Biochemist: The target is a DUF305 domain-containing protein from Micrococcaceae: MNEHGEHAMDIMKKHDPQSYAQIEDPESYFSALGEDIQQQIWDLSDQLIPTRGEEPPLEYVGLVNMAKFRARGQVYQETIYASIPPEPEEMEEMQPPPSEEQ

The starting nanobody is: DVQLVESGGGLVQPGGSLRLSCAASGFTLSTYRMSWFRQAPGKEREFIGAIFRFGDYTYYADSEKGRFTISRDNSKNTLYLQMNSLRPEDTAVYYCAASRAIIATKPEEYSYWGQGTLVTVSS

Structure prediction before any mutation:
Amino acid sequence: MNEHGEHAMDIMKKHDPQSYAQIEDPESYFSALGEDIQQQIWDLSDQLIPTRGEEPPLEYVGLVNMAKFRARGQVYQETIYASIPPEPEEMEEMQPPPSEEQ
Amino acid sequence: DVQLVESGGGLVQPGGSLRLSCAASGFTLSTYRMSWFRQAPGKEREFIGAIFRFGDYTYYADSEKGRFTISRDNSKNTLYLQMNSLRPEDTAVYYCAASRAIIATKPEEYSYWGQGTLVTVSS
């Protein structure tokens, strides 16, 4: 099971344990899901990677790495996190200064 | 391009049974979470149940357990809803929907929708 499958399993256990309980063979199920997530990330990365222009080689590597990072985040948002309530935001214990922080 | 087309709706007497179909085109149905919803007049769309990605595992709203069965036939790229012991309050437009999400029970969590098929349960 790849890291995507492990993460998806943990999220389903936590946020929808009734659906998780329906899965007779979690190892097999989340292994297949993890491979599908990886393939989606590769496919989206290829779409987001800019065509090489005149930029220096190290700058182009940076653009490729950013595309891969964005693809992973977008696929996770669409497949794993789409139905999960947002995590509680910052601002829980104290109020910042009454200036710009809000 | 994804299309979902429901069929099999109609008029049925209370206590009767009906099987709805949802034909998918433009994608492989087994790679999506597929769900049935219904919308009675003047009400919001209500989740009935789902079949998981990459398996025949199903999950149903508590209110529908035992009467409705979701299945799919991957060779026909078709989703089914078998409804038994129908009641007048089951009268609604029934929709199939698809999502890539692993957890989805609300309409806004589904990206693709069929046009709906009307089921009327009346004496």

Structural biologist: All the structures and binding outcomes here are computed predictions, not measurements.

Biochemist: Numbering sequentially along each chain, what does the binder edit R100Y do?

Structural biologist: It comes out behind the start, our reference, in the prediction. R100 in CDR3 only grazes target Q40, E78 and T79, and the tyrosine variant cannot be placed confidently. A positive charge may suit the acidic surroundings.

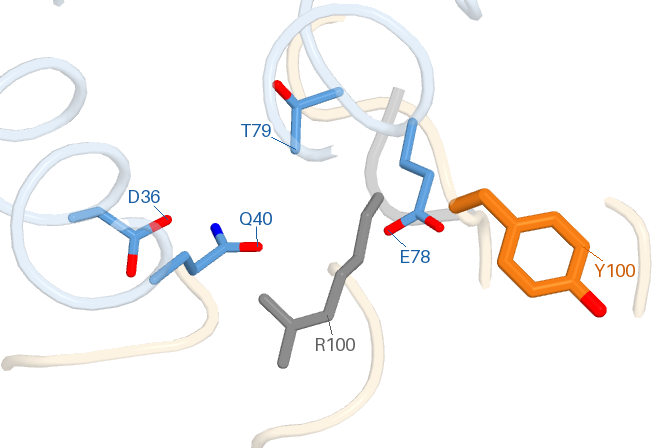
R100Y near target D36, Q40, E78 and T79, with the old side chain gray, the new one orange and target residues blue. In every panel, a dashed line is a polar contact in that particular model; the description keeps to bonds found in a majority of the models.

Biochemist: What about R53F+I102T?

Structural biologist: That pair underperforms badly in silico. R53 in CDR2 forms a salt bridge with target D36, touches L33 and hydrogen-bonds to Y29 through its backbone. I102 in CDR3 nestles among target A8, M12, L33 and I80. No reliable pose emerges, and the lost charge, the lost hydrophobic bulk or both could be responsible.

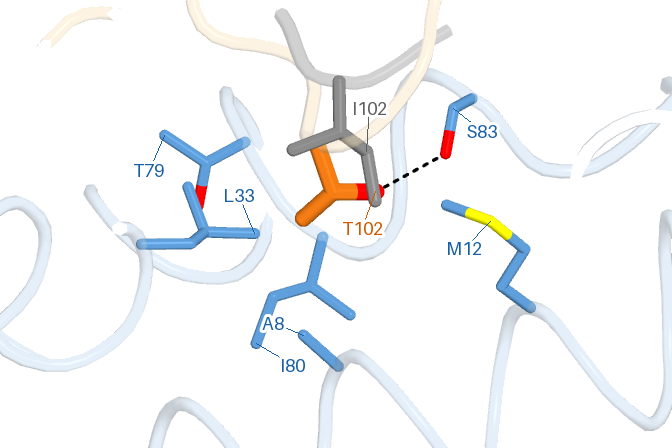
I102T among target A8, M12, L33 and I80.

Biochemist: And Y57S?

Structural biologist: It falls behind the reference in the prediction. The CDR2 tyrosine lies against target I23, E24 and Y29, while serine leaves the placement uncertain. With the loop as it stands, the ring's packing seems useful.

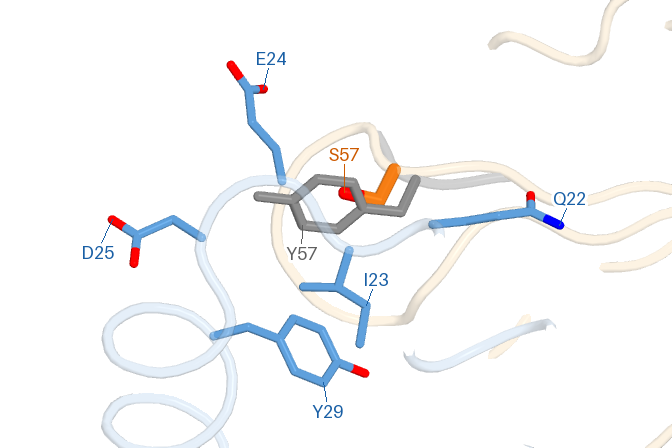
Y57S beside target I23, E24 and Y29.

Biochemist: How does F52I+Y57N fare?

Structural biologist: It underperforms in silico. F52 in CDR2 rests on target S19, I23 and Y29, sharing the latter two with binder Y57. Both rings leave that patch together, and the complex is too uncertain to apportion the blame.

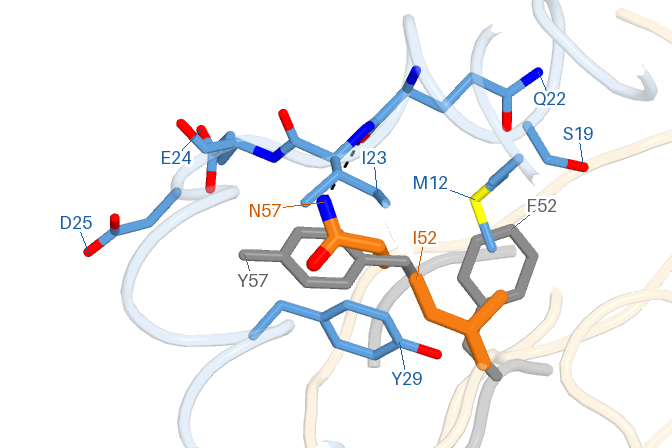
F52I+Y57N near target S19, I23, E24 and Y29.

Biochemist: What happens with A101T?

Structural biologist: The prediction puts it behind. A101 in CDR3 just brushes target E78, T79, A82 and S83, and threonine's contacts are unresolved. Its branched side chain might crowd the loop, but such light contacts explain little.

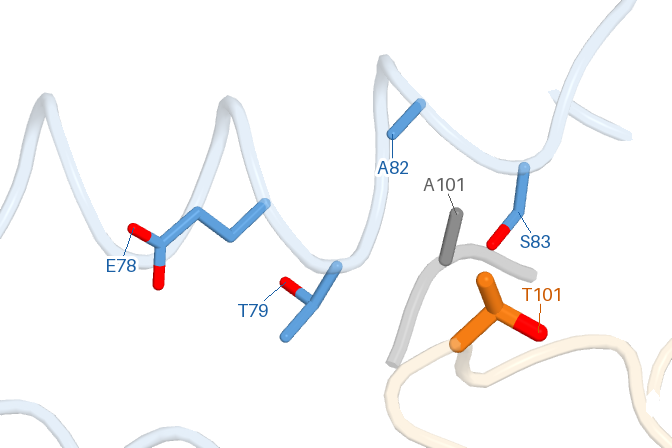
A101T beside target E78, T79, A82 and S83.

Biochemist: And Y57T?

Structural biologist: This variant underperforms in silico and has no dependable pose. Threonine probably cannot replace the ring's contact with target I23, E24 and Y29 in this version of CDR2.

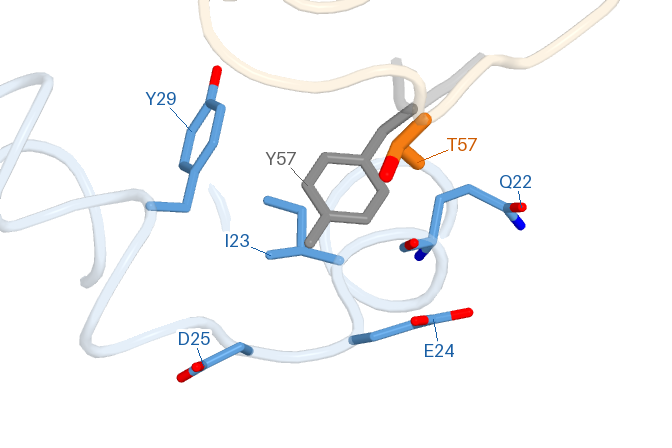
Y57T, laid onto the reference pose, near target I23, E24 and Y29.

Biochemist: What does I102Y do?

Structural biologist: It comes out behind in the prediction. Besides fitting among target A8, M12, L33 and I80, I102 makes a backbone-to-backbone hydrogen bond with target T79. Tyrosine finds no convincing placement, perhaps being too large for this hydrophobic pocket.

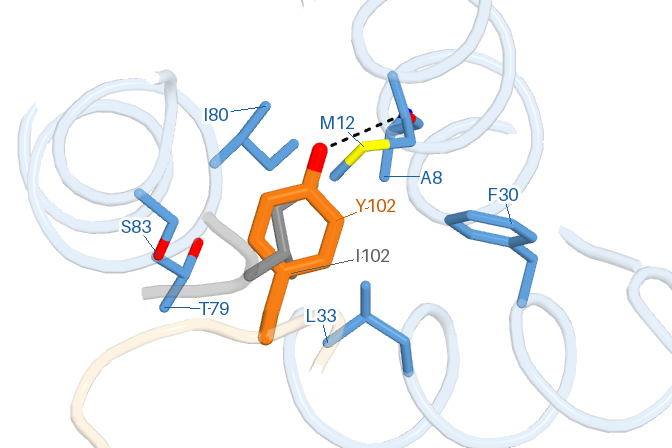
I102Y among target A8, M12, L33, T79 and I80.

Biochemist: How about F54K?

Structural biologist: In silico, it underperforms. F54 in CDR2 leans on target L33 and D36. Lysine could in principle pair with that aspartate, but no trustworthy pose supports this, suggesting that the ring's broad surface matters more.

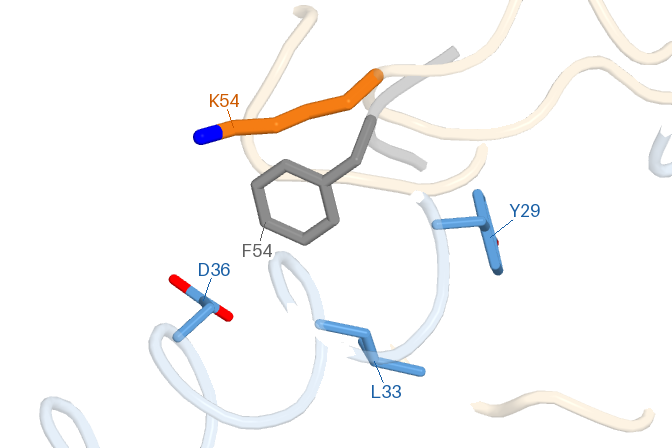
F54K, laid onto the reference pose, beside target Y29, L33 and D36.

Biochemist: And R100G?

Structural biologist: It lands behind in the prediction, with the binding mode unsettled. Glycine removes the side chain near target Q40, E78 and T79 and may loosen CDR3. Like tyrosine, it also gives up the positive charge, a possible common cause.

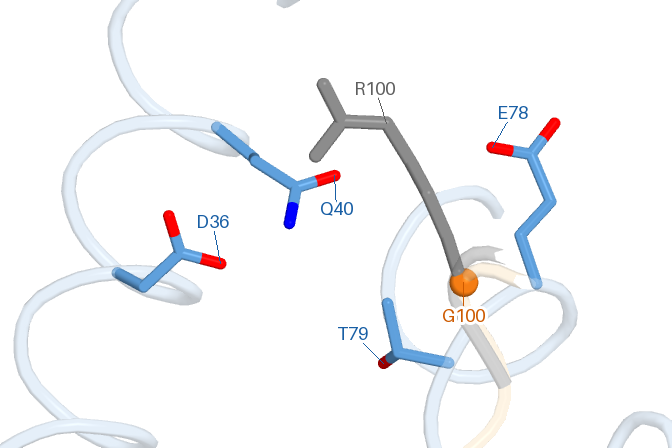
R100G near target D36, Q40, E78 and T79.

Biochemist: What comes of R53P?

Structural biologist: It outperforms the start in silico and becomes the reference. Arginine's salt bridge to target D36, packing against L33 and backbone hydrogen bond to Y29 give way to a light touch on Y29. Elsewhere, binder I103 gains contact with target H15. That trade hardly explains the result, though proline may hold CDR2 in a favorable shape by restricting its backbone.

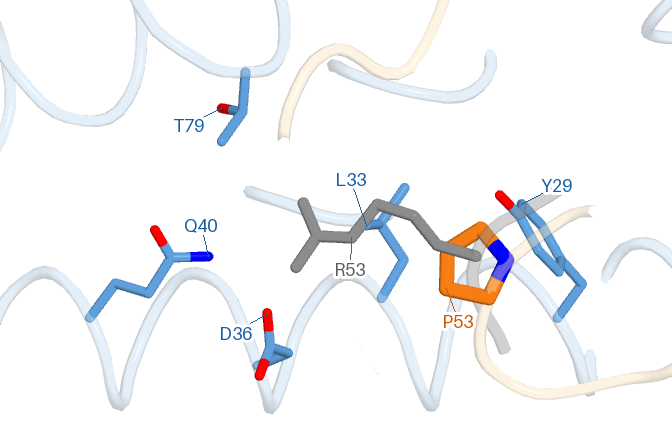
R53P beside target Y29, L33 and D36.

Biochemist: With P53 in place, what does Y57R do?

Structural biologist: It comes out far behind in the prediction. Tyrosine's packing against target I23, E24 and Y29 has no clear replacement. A long, charged side chain seems poorly suited here, despite the nearby glutamate.

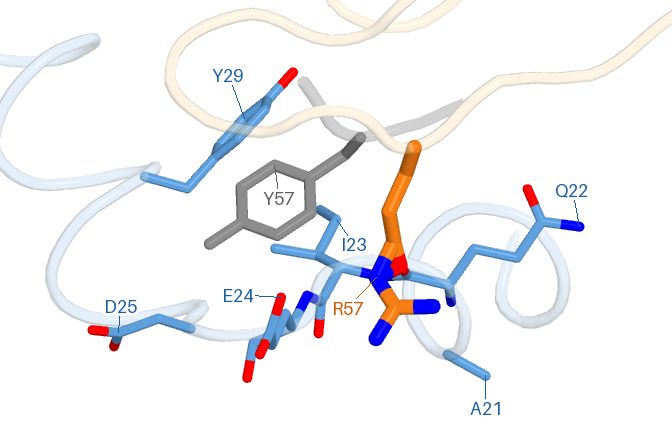
Y57R near target I23, E24, D25 and Y29.

Biochemist: And I102S+I103M?

Structural biologist: Together they underperform by a wide margin in silico, yielding no credible pose. I103 in CDR3 contacts target H15, D16 and S83, with a backbone hydrogen bond to S83. I suspect the small, polar serine in I102's hydrophobic pocket, but this variant cannot separate the edits.

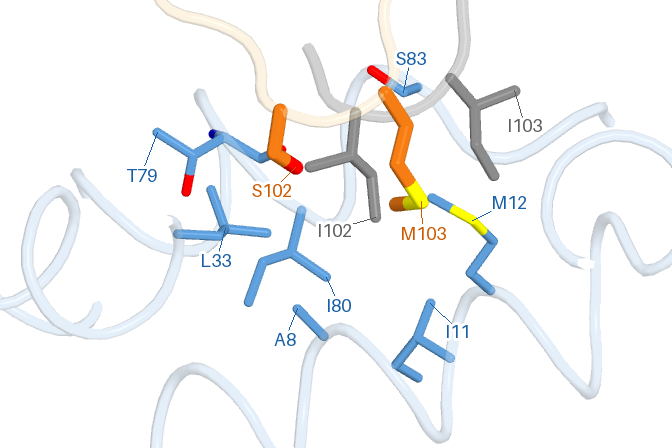
I102S+I103M near target A8, M12, L33, I80 and S83.

Biochemist: What about I102V?

Structural biologist: The prediction places it far behind, without a settled pose. Valine is still hydrophobic and only one carbon smaller. Taken with I102Y, this suggests that the pocket formed by target A8, M12, L33 and I80 demands a close fit.

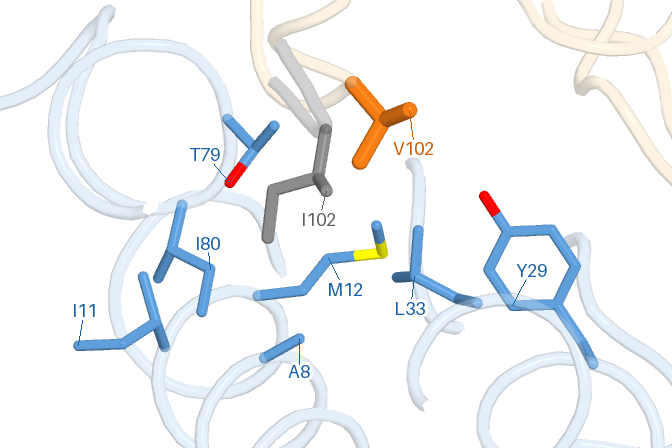
I102V, laid onto the reference pose, among target A8, M12, L33 and I80.

Biochemist: How does F52T do?

Structural biologist: It underperforms heavily in silico. Phenylalanine spans target S19, I23 and Y29. Threonine's position is uncertain, but it is probably too short and polar to cover that surface.

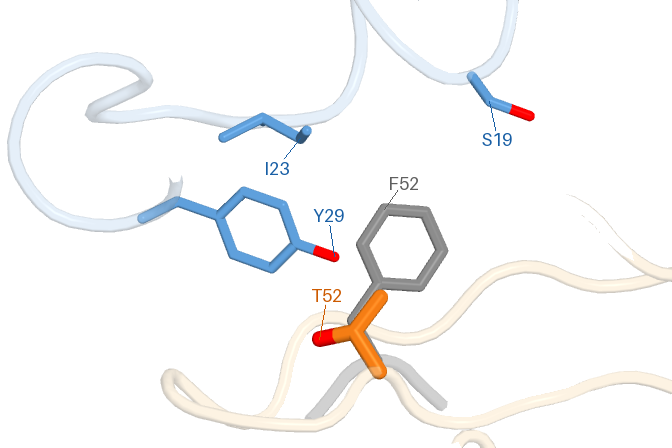
F52T beside target S19, I23 and Y29.

Biochemist: And Y57S on the current reference?

Structural biologist: It comes out ahead in the prediction, so the reference now carries R53P+Y57S. Ring packing against target I23, E24 and Y29 is exchanged for hydrogen bonds to the backbone of Q22 and E24, which a small hydroxyl side chain can approach closely. Binder Y59 loses its hydrogen bond to target Q18. The same edit falls behind alongside R53, so its value depends on position 53, perhaps because proline orients the loop.

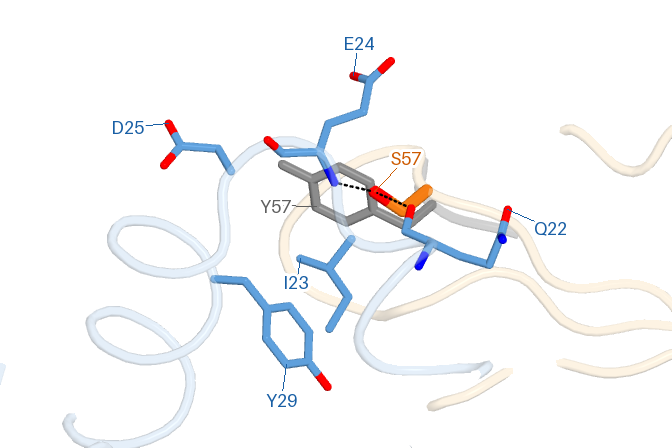
Y57S beside target Q22, I23, E24 and Y29.

Biochemist: What does F54P do?

Structural biologist: It drops far behind in the prediction. In this reference F54 covers target Y29, A32, L33 and D36, whereas the proline variant has no reliable placement. Proline removes the aromatic surface and, directly after P53, may distort CDR2.

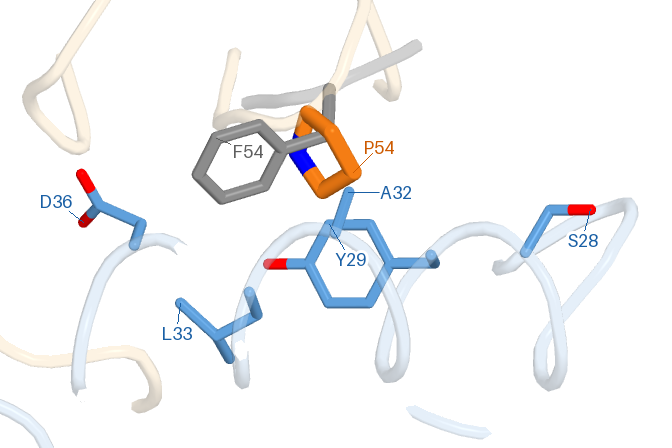
F54P near target Y29, A32, L33 and D36.

Biochemist: And F52T+T58N?

Structural biologist: That variant strongly underperforms in silico, leaving the complex ill defined. F52 here contacts target M12, S19, I23 and Y29, while T58 in CDR2 only skims Q22. The earlier result for F52T alone makes the lost ring the likelier cause, and the effect of T58N is unknown.

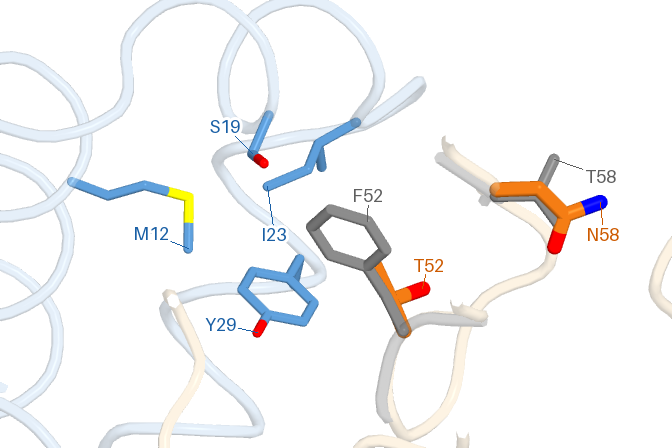
F52T+T58N, laid onto the reference pose, with target M12, S19, I23 and Y29.

Biochemist: How about T58L+I103M?

Structural biologist: It outperforms the reference in silico, and both edits are kept. L58, like threonine, scarcely reaches target Q22. M103 retains isoleucine's contacts with target M12, H15, D16 and S83, including the backbone hydrogen bond to S83. Flexible methionine might fit more comfortably, but the unchanged contacts do not explain the gain, and neither edit can take sole credit.

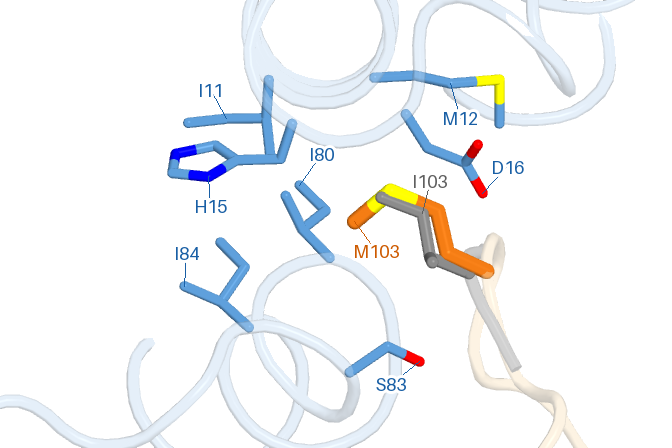
I103M among target M12, H15, D16 and S83.

Biochemist: Which design ranks best overall?

Structural biologist: The one carrying R53P+Y57S+T58L+I103M. It comes out far ahead of the start in the prediction, with a confidently modelled interface. Its sequence is: DVQLVESGGGLVQPGGSLRLSCAASGFTLSTYRMSWFRQAPGKEREFIGAIFPFGDSLYYADSEKGRFTISRDNSKNTLYLQMNSLRPEDTAVYYCAASRAIMATKPEEYSYWGQGTLVTVSS

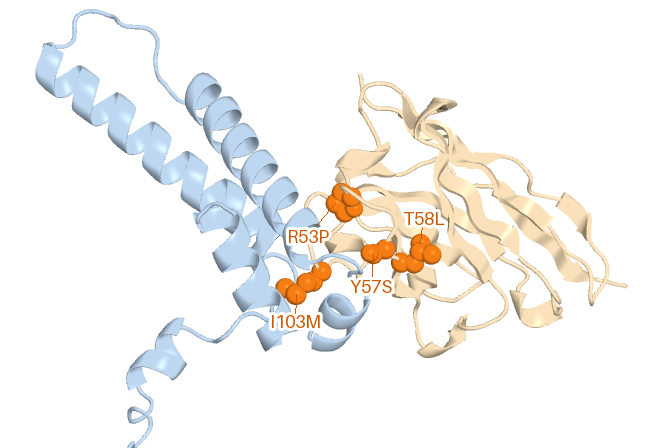
The whole final complex, with the target pale blue, the binder pale orange and side chains that differ from the start as orange spheres.

Biochemist: So what does this target want from a binder?

Structural biologist: The predictions favor closely fitted hydrophobic side chains supported by hydrogen bonds. In CDR3, that means isoleucine at 102, filling the pocket of target A8, M12, L33 and I80 while its backbone pairs with T79. Methionine suits 103, at least alongside L58. Binder E109 and the backbones of M103 and A104 hydrogen-bond to target S83. Arginine is preferred at 100, where the final model shows a salt bridge to target D36 and a hydrogen bond to Q40.

In CDR2, they favor phenylalanines at 52 and 54, both against target Y29, with proline between them. Given that proline, serine at 57 can bond to the target backbone, while binder Y59 rests on target Q18 and S19. The predictions argue against removing either phenylalanine ring, shrinking or enlarging I102, replacing R100, or putting threonine at 101 or arginine at 57. They favor giving up Y57 for serine only once P53 is present.